Changing a minibinder against an iron ABC transporter substrate-binding protein

An arginine on a target helix marked this site, offering both a positive charge and a long stem for nonpolar packing. The target was an iron ABC transporter substrate-binding protein from the Bacteroidota/Chlorobiota group, and the binder was a helical protein of 92 residues. No binding measurements entered this work, and every structure and outcome was a prediction.

Target sequence: MTASRLAPLALALLLLSGCASDDRTPLVVYSPHGKEMLSAYEEAFEAANPGVDVQPIDMGAQDAYDRIRTERQNPQASVWWGAPQVTFARAAEEGLLAPFTPSWAGALDASSRDPEGRWYGTFLTPEGFLVNTETLDAAEMPRDWDDLLDPRWKDRVIIRTPLASGTMRAIWSAIIVRQPTEEAGFEWLARLDANTKSYAADPTQMYLGLARGTADVTLWNMPDAYLQAETNGYPFAFIVPSSGAPVLVDGIAIPEGAPQPELAKQFIEFVTSQEALLDQSRRFYRIPARTDIPQDSLPAWITSAEIRPMELDWSALADKEDAWMQRWDESVKGRGAAYLAE

Starting binder sequence: SIEEALEAVLARLDELMDEMQDAVDELYASPSEALIEEVKAVRDAIEEVRDQFKELLDAVPEDHELYDEIDFEFGYAEVAVENLDEVLAEHS

This is the structural model for those sequences.
Amino acid sequence: MTASRLAPLALALLLLSGCASDDRTPLVVYSPHGKEMLSAYEEAFEAANPGVDVQPIDMGAQDAYDRIRTERQNPQASVWWGAPQVTFARAAEEGLLAPFTPSWAGALDASSRDPEGRWYGTFLTPEGFLVNTETLDAAEMPRDWDDLLDPRWKDRVIIRTPLASGTMRAIWSAIIVRQPTEEAGFEWLARLDANTKSYAADPTQMYLGLARGTADVTLWNMPDAYLQAETNGYPFAFIVPSSGAPVLVDGIAIPEGAPQPELAKQFIEFVTSQEALLDQSRRFYRIPARTDIPQDSLPAWITSAEIRPMELDWSALADKEDAWMQRWDESVKGRGAAYLAE
Amino acid sequence: SIEEALEAVLARLDELMDEMQDAVDELYASPSEALIEEVKAVRDAIEEVRDQFKELLDAVPEDHELYDEIDFEFGYAEVAVENLDEVLAEHS
Repeated sequence: MTASRLAPLALALLLLSGCASDDRTPLVVYSPHGKEMLSAYEEAFEAANPGVDVQPIDMGAQDAYDRIRTERQNPQASVWWGAPQVTFARAAEEGLLAPFTPSWAGALDASSRDPEGRWYGTFLTPEGFLVNTETLDAAEMPRDWDDLLDPRWKDRVIIRTPLASGTMRAIWSAIIVRQPTEEAGFEWLARLDANTKSYAADPTQMYLGLARGTADVTLWNMPDAYLQAETNGYPFAFIVPSSGAPVLVDGIAIPEGAPQPELAKQFIEFVTSQEALLDQSRRFYRIPARTDIPQDSLPAWITSAEIRPMELDWSALADKEDAWMQRWDESVKGRGAAYLAE
Repeated sequence: SIEEALEAVLARLDELMDEMQDAVDELYASPSEALIEEVKAVRDAIEEVRDQFKELLDAVPEDHELYDEIDFEFGYAEVAVENLDEVLAEHS
């Protein structure tokens, strides 16, 4: 009586045990790149490496930094995939990042990597002119930053407010720092304000105003300009200013003391290969930071641009950005003509 | 005519886009229940315009020379309504 009851229970326990087993090596990845991109590369890497369980954790770049810093005594992430260069630079200075050398390190401009090899650029975000191609002909297109100061642009410019936009804060900061003095930078912004029809608190309002032709031009980032053109059928083009554009760099790193450091390097090679970066440019509108991607392979919207980076100290600009945005809001916004008149 | 109807709906949309931009900018700058109600009213008016573009779109064959323009304006109004719903949810 007792032996027959134990045999069915023992068989059931064996079946449950066999079904619950997963012996794969975990690889934890912190990233803000979004569920679709993270899932695609998790699946692709696991297919190529059946013994690995990639565990992407979707979080913003600041949250990833804070978590890596908090976890420094017992690091949990093997790869940090996605943050602005200033965030990686800060983490590196704090000893949070391990040095490594990817096979493609030589294919990055110096501005797109850590000089001590603790982080490497993956994507570029150029900033410049976003134009409506139905309301402007080729002769009217702005070519460089100062063109938008000409009075012919009066009431033809829409601007996403820089207080809420990382893109616009970077543009304002670049404009200010490249002028001979800080005051000349604010005079430049005042001249632009005098031509500005409206400021949009929401980026979709900016896109709708531009697409409808209530304004002809704005200042924006190149990847989102083409994303909007493709997704909504807007007649948009992006123009890289001839004297140079601010270029934000997004990167990849290995936390200091990370688990699975050799597997982390393999994952990094996998998601940053030429093939992977081409896929990311086509599906996710990412501009590769690597300079060795064949031009014929890249989407035409990337190759036609002739990106010319400004040389900027982003860490130094980040220290002044809040004060500059506050001064612009208090003294210039909606008051450009008055500001110039003194 | 279809051309005359389209021109009227486009003129109405132009007015509403200006009202939308002003109301949304004011709502973000200084939230209030009065501005929330104004944004709702603009949102509802744009929805009516979207439906008018849909009626025009249904009234023309796909090879009509105005079909692509009407389809574009219908999609534009749809995006505007969706955006205003997101703005209102943000301030609820």

That arginine was R212. In the starting model, binder D14 and E73 formed salt bridges with it, while binder L13 and Y76 lay against it. Farther along binder helix 1, M20 and V24 met target Q205, and Q21, D25 and Y28 reached the target stretch from S198 to A201. On binder helix 3, F72 touched target Y234, V79 touched target L208, and N83 hydrogen-bonded to target D202. Below, residues numbered above 92 belong to the target and the rest to the binder, and the parent sequence means the best design at the time.

The first mutant, L13->E with D14->Y and Y76->E, was disfavored by the calculation. It removed the D14 salt bridge and put carboxylates where leucine and tyrosine had rested on R212. No reliable pose emerged, but the result suggested that nearby acids could not simply replace the mixture of packing and charge around the arginine.

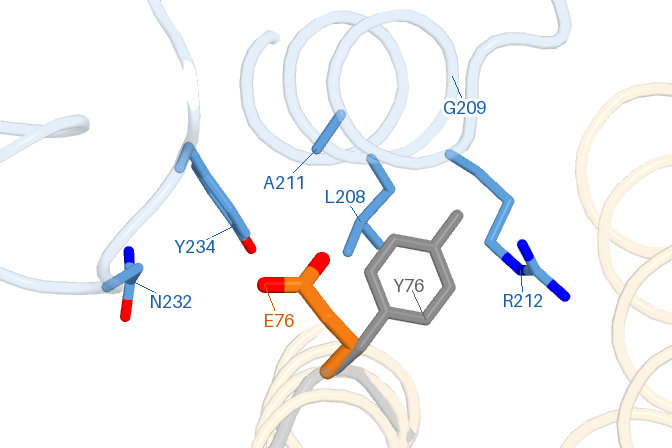
Y76->E overlaid on the parent pose near L208, A211 and R212, with the old side chain gray, the new one orange and target residues blue. Only one of the repeated predictions is pictured each time, with dashes for its possible hydrogen bonds; some don't hold up in repeat predictions, and the text doesn't count them.

Q21->D with E73->A was also disfavored. Q21 had hydrogen-bonded to S198, and E73 had paired with R212. Aspartate has less reach than glutamine, and alanine cannot form a salt bridge, so either change could have mattered. The mutant could not be placed with confidence.

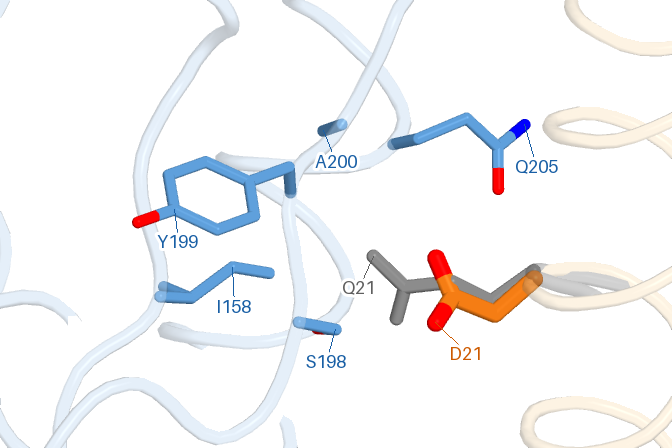
Q21->D overlaid on the parent pose near target S198, Y199 and Q205.

The calculation disfavored F72->Y with Y76->E. On helix 3, the ring of Y76 had covered L208, A211 and R212, with a hydrogen bond to the L208 backbone. Glutamate probably suited that largely nonpolar patch poorly, though the pose was uncertain and the added hydroxyl at 72 may have contributed.

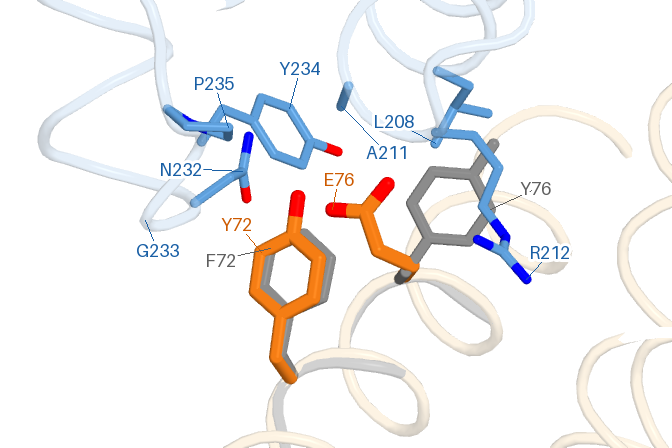
F72->Y and Y76->E on the parent pose, with target L208, R212 and Y234.

Pairing F72->Y with A80->R gave another disfavored mutant. F72 had leaned on Y234, while the small A80 had only grazed L208. Both changes added polarity near hydrophobic target groups, and arginine added considerable bulk, but there was no dependable model to show which mattered.

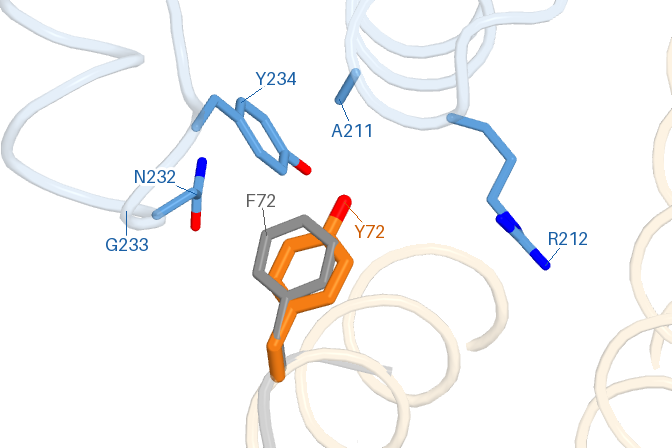
F72->Y on the parent pose beside target N232, G233 and Y234.

L10->Y with A80->M was disfavored as well. The original residues had made only faint contact, L10 with R212 and A80 with L208. Larger side chains might fill such gaps or crowd their neighbors. With the mutant's placement unresolved, the contacts did not explain the result.

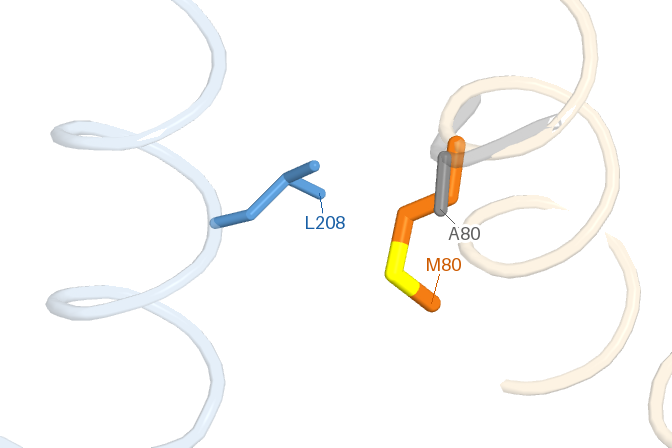
A80->M on the parent pose next to target L208.

Next came Y28->M with Y76->K, which the calculation disfavored. Flexible chains replaced the rings that had lain on A201 and on the patch around L208, and no trustworthy pose was found. Lysine at 76 would have brought a positive charge close to R212, a plausible source of repulsion.

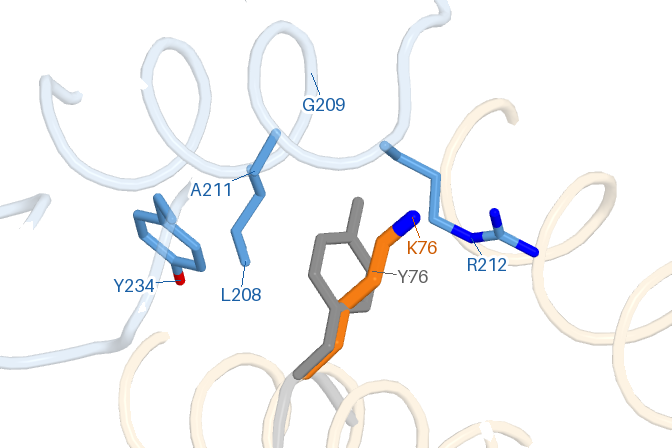
Y76->K on the parent pose among target L208, A211 and R212.

The mutant carrying L13->Y and D25->M was disfavored. On helix 1, L13 had packed against R212 and D25 had hydrogen-bonded to the A201 backbone. Methionine is a poor substitute for that polar contact, and tyrosine may have been too large beside the arginine, although the new contacts could not be established.

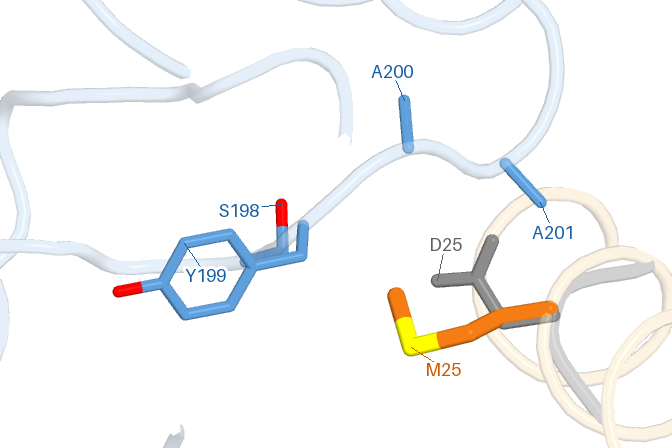
D25->M on the parent pose along target S198 to A201.

The calculation also disfavored E73->D with N83->Q. Each change kept the functional group but altered its reach, shortening the acid that paired with R212 and lengthening the amide that bonded to D202. The pose became uncertain, suggesting that length mattered at one or both positions.

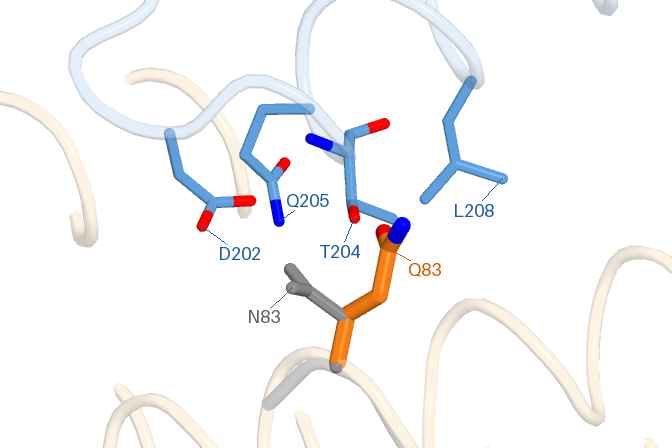
N83->Q on the parent pose near target D202, T204 and Q205.

Y76->F with V79->N was strongly favored by the calculation. F76 gave up the hydrogen bond to the L208 backbone but kept its ring against L208, A211 and R212. At 79, valine's contact with L208 gave way to hydrogen bonds from asparagine to N232 and Y234 in a target loop. Elsewhere, binder M17 settled against R212 and N83 gained a hydrogen bond to Q205.

A reasonable inference was that helix 3 had acquired a polar anchor while keeping its aromatic packing, though neither change was tested alone. Both were carried forward in the new parent sequence.

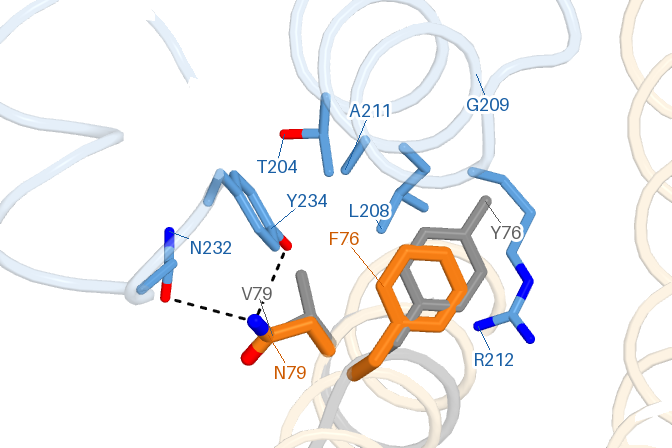
Y76->F and V79->N with target L208, A211, R212, N232 and Y234.

Against this parent sequence, F72->S with E73->P was strongly disfavored. The changes took away the ring that met Y234 and the acid that reached R212 from helix 3, and the complex could not be modelled reliably. Proline also lacks the backbone amide hydrogen that a helix uses, so it may have distorted the binder itself.

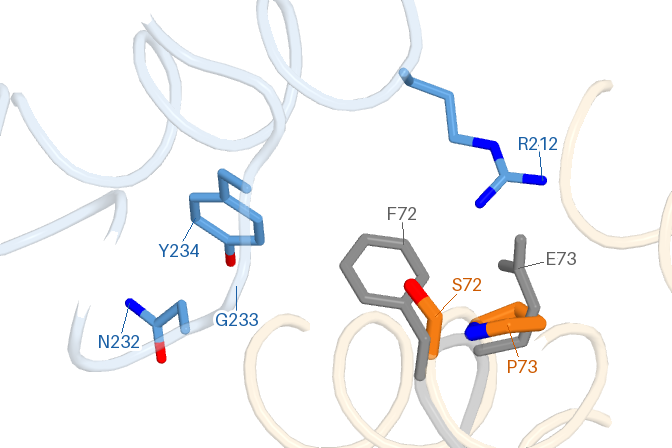
F72->S and E73->P on the parent pose near target R212 and Y234.

The calculation strongly disfavored the combination of N79->Y, N83->S and V87->K. Y79 spread over T204, L208 and Y234 and hydrogen-bonded to Q228, in place of the asparagine's bonds to N232 and Y234. S83 still touched T204 but no longer bonded to D202 or Q205. K87 formed a salt bridge with D202, which valine had scarcely reached, and M20 gained contact with L208. These additions apparently did not make up for the hydrogen bonds of the asparagines, although no single change could be blamed.

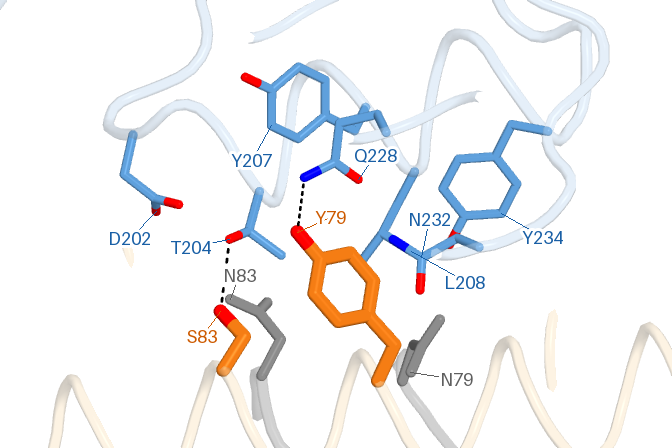
N79->Y and N83->S with target D202, T204, L208, Q228, N232 and Y234.

L13->W with F76->W was heavily disfavored. Both parent residues had fitted against R212, with F76 also covering L208 and A211. The tryptophans kept the hydrophobic character, so excess bulk at one or both sites seemed a likely cause, but there was no credible pose in which to check it.

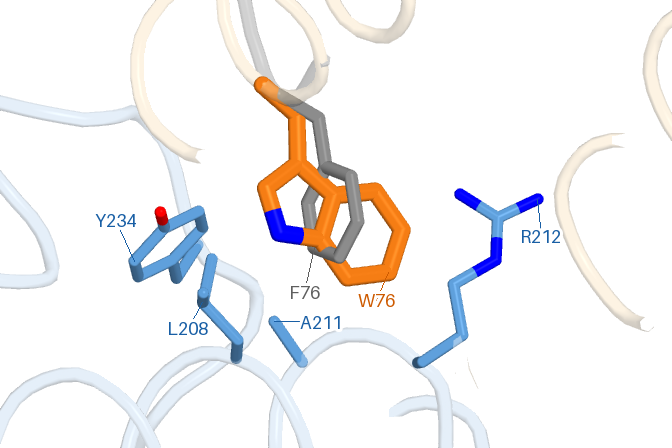
F76->W on the parent pose beside target L208, A211, R212 and Y234.

For L13->F with D18->K, the calculation again strongly disfavored the mutant. L13 had lain on R212, whereas D18 had merely brushed T214. The new contacts were uncertain. A ring at 13 may have crowded the arginine, or the charge reversal at 18 may have made helix 1 less welcoming to it.

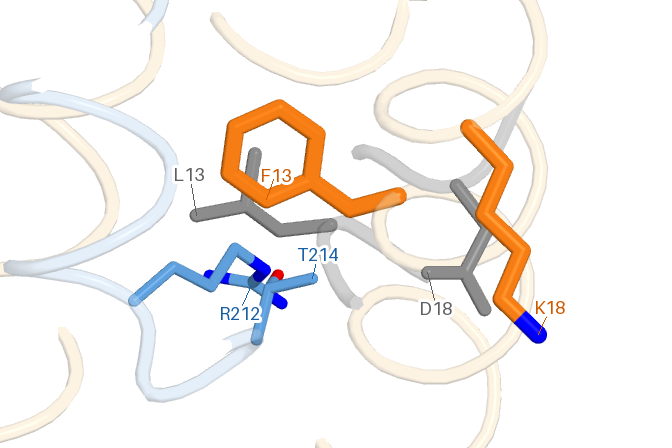
L13->F and D18->K with target R212 and T214.

Together, D14->E, M20->R and E73->D were strongly disfavored. They altered the length of the acids paired with R212 and put a positive charge where methionine had rested on Q205. The model did not settle on a convincing arrangement. E73->D had now appeared in two disfavored mutants, consistent with a need for glutamate's reach, but always alongside other changes.

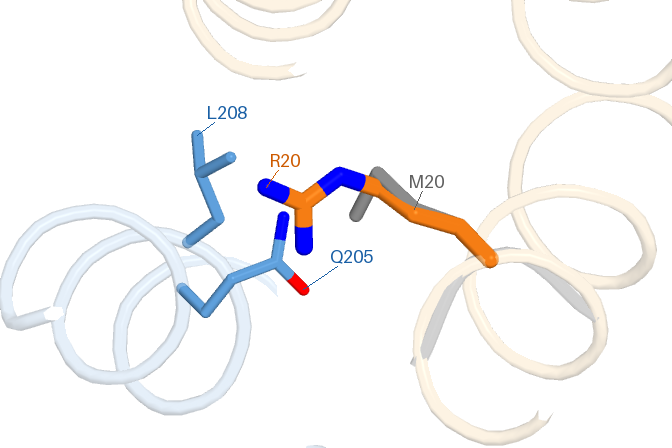
M20->R on the parent pose near target Q205 and L208.

The mutant with L10->D, A80->I and V87->L was disfavored by a wide margin. All three positions had been at the fringe of the interface. D10 now made a salt bridge and a backbone hydrogen bond with R212, I80 pressed on L208, and L87 found no lasting partner. Meanwhile, N79 lost its hydrogen bond to Y234 and N83 lost its bond to Q205. The larger residue at 80 may have shifted helix 3, and the extra pairing with R212 did not rescue the mutant.

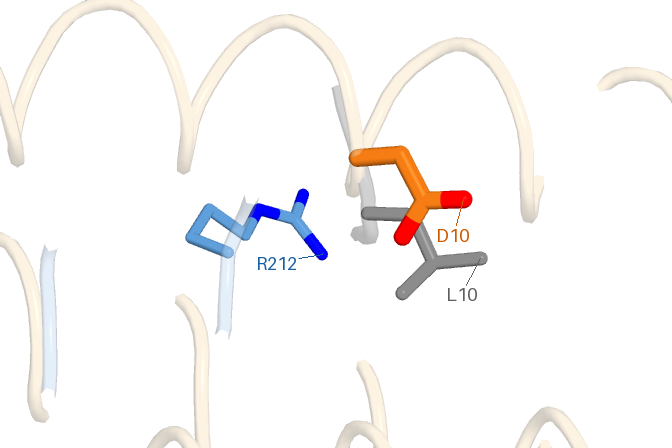
L10->D beside target R212.

M20->Y, V24->L and D25->N were favored by the calculation and entered the parent sequence. Y20 kept the contact with Q205 and extended to L208, while L24 stayed against Q205 as valine had. D25 had by this stage only skimmed S198 and Y199, whereas N25 hydrogen-bonded to Q205. The unchanged Q21 gained bonds to the side chain and backbone of Q205, and N83 lost its own bond to that residue. Helix 1 appeared to enclose the glutamine more fully, with amides for its polar groups and larger side chains around it, though the credit belonged to the changes jointly.

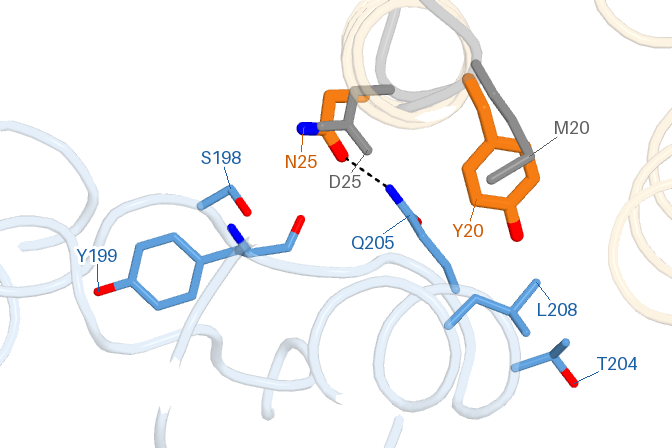
M20->Y and D25->N with target S198, Y199, Q205 and L208.

That mutant was the best design overall, strongly favored over the start and with a confidently predicted interface. It carried M20->Y, V24->L, D25->N, Y76->F and V79->N.

Final binder sequence: SIEEALEAVLARLDELMDEYQDALNELYASPSEALIEEVKAVRDAIEEVRDQFKELLDAVPEDHELYDEIDFEFGFAENAVENLDEVLAEHS

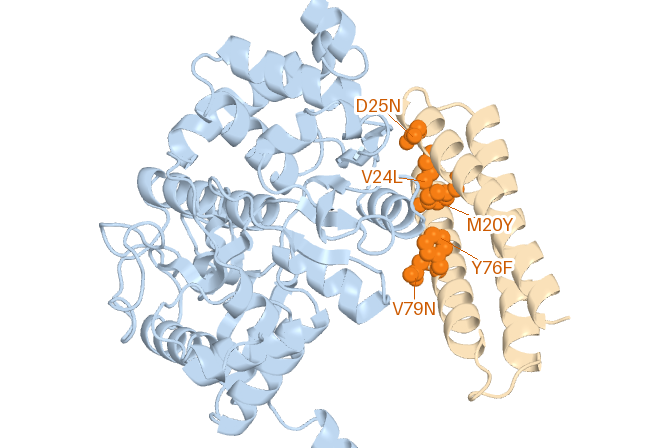
The whole final complex, with the target pale blue, the binder pale orange and the side chains that differ from the start as orange spheres.

Taken together, the predictions favored a binder that met target R212 with both charge and packing, using the acids D14 and E73 and the nonpolar L13, M17 and F76. Around target Q205 and L208, they favored an aromatic residue at 20, leucine at 24 and amides at 21 and 25, with Y28 resting on A201. Along helix 3, the preferred arrangement had phenylalanines at 72 and 76 against Y234 and the L208 patch, and short amides at 79 and 83 bonding to N232, Y234 and D202.

The predictions argued against charge or tryptophan at 76, aromatic rings at 13, larger residues at 80, shortening or removing the acid at 73, and replacing the asparagines at 79 and 83. Each of these cautions came from mutants with several changes, so none was established for a single position. New salt bridges at the edge of the site were not enough when hydrogen bonds from helix 3 were lost with them.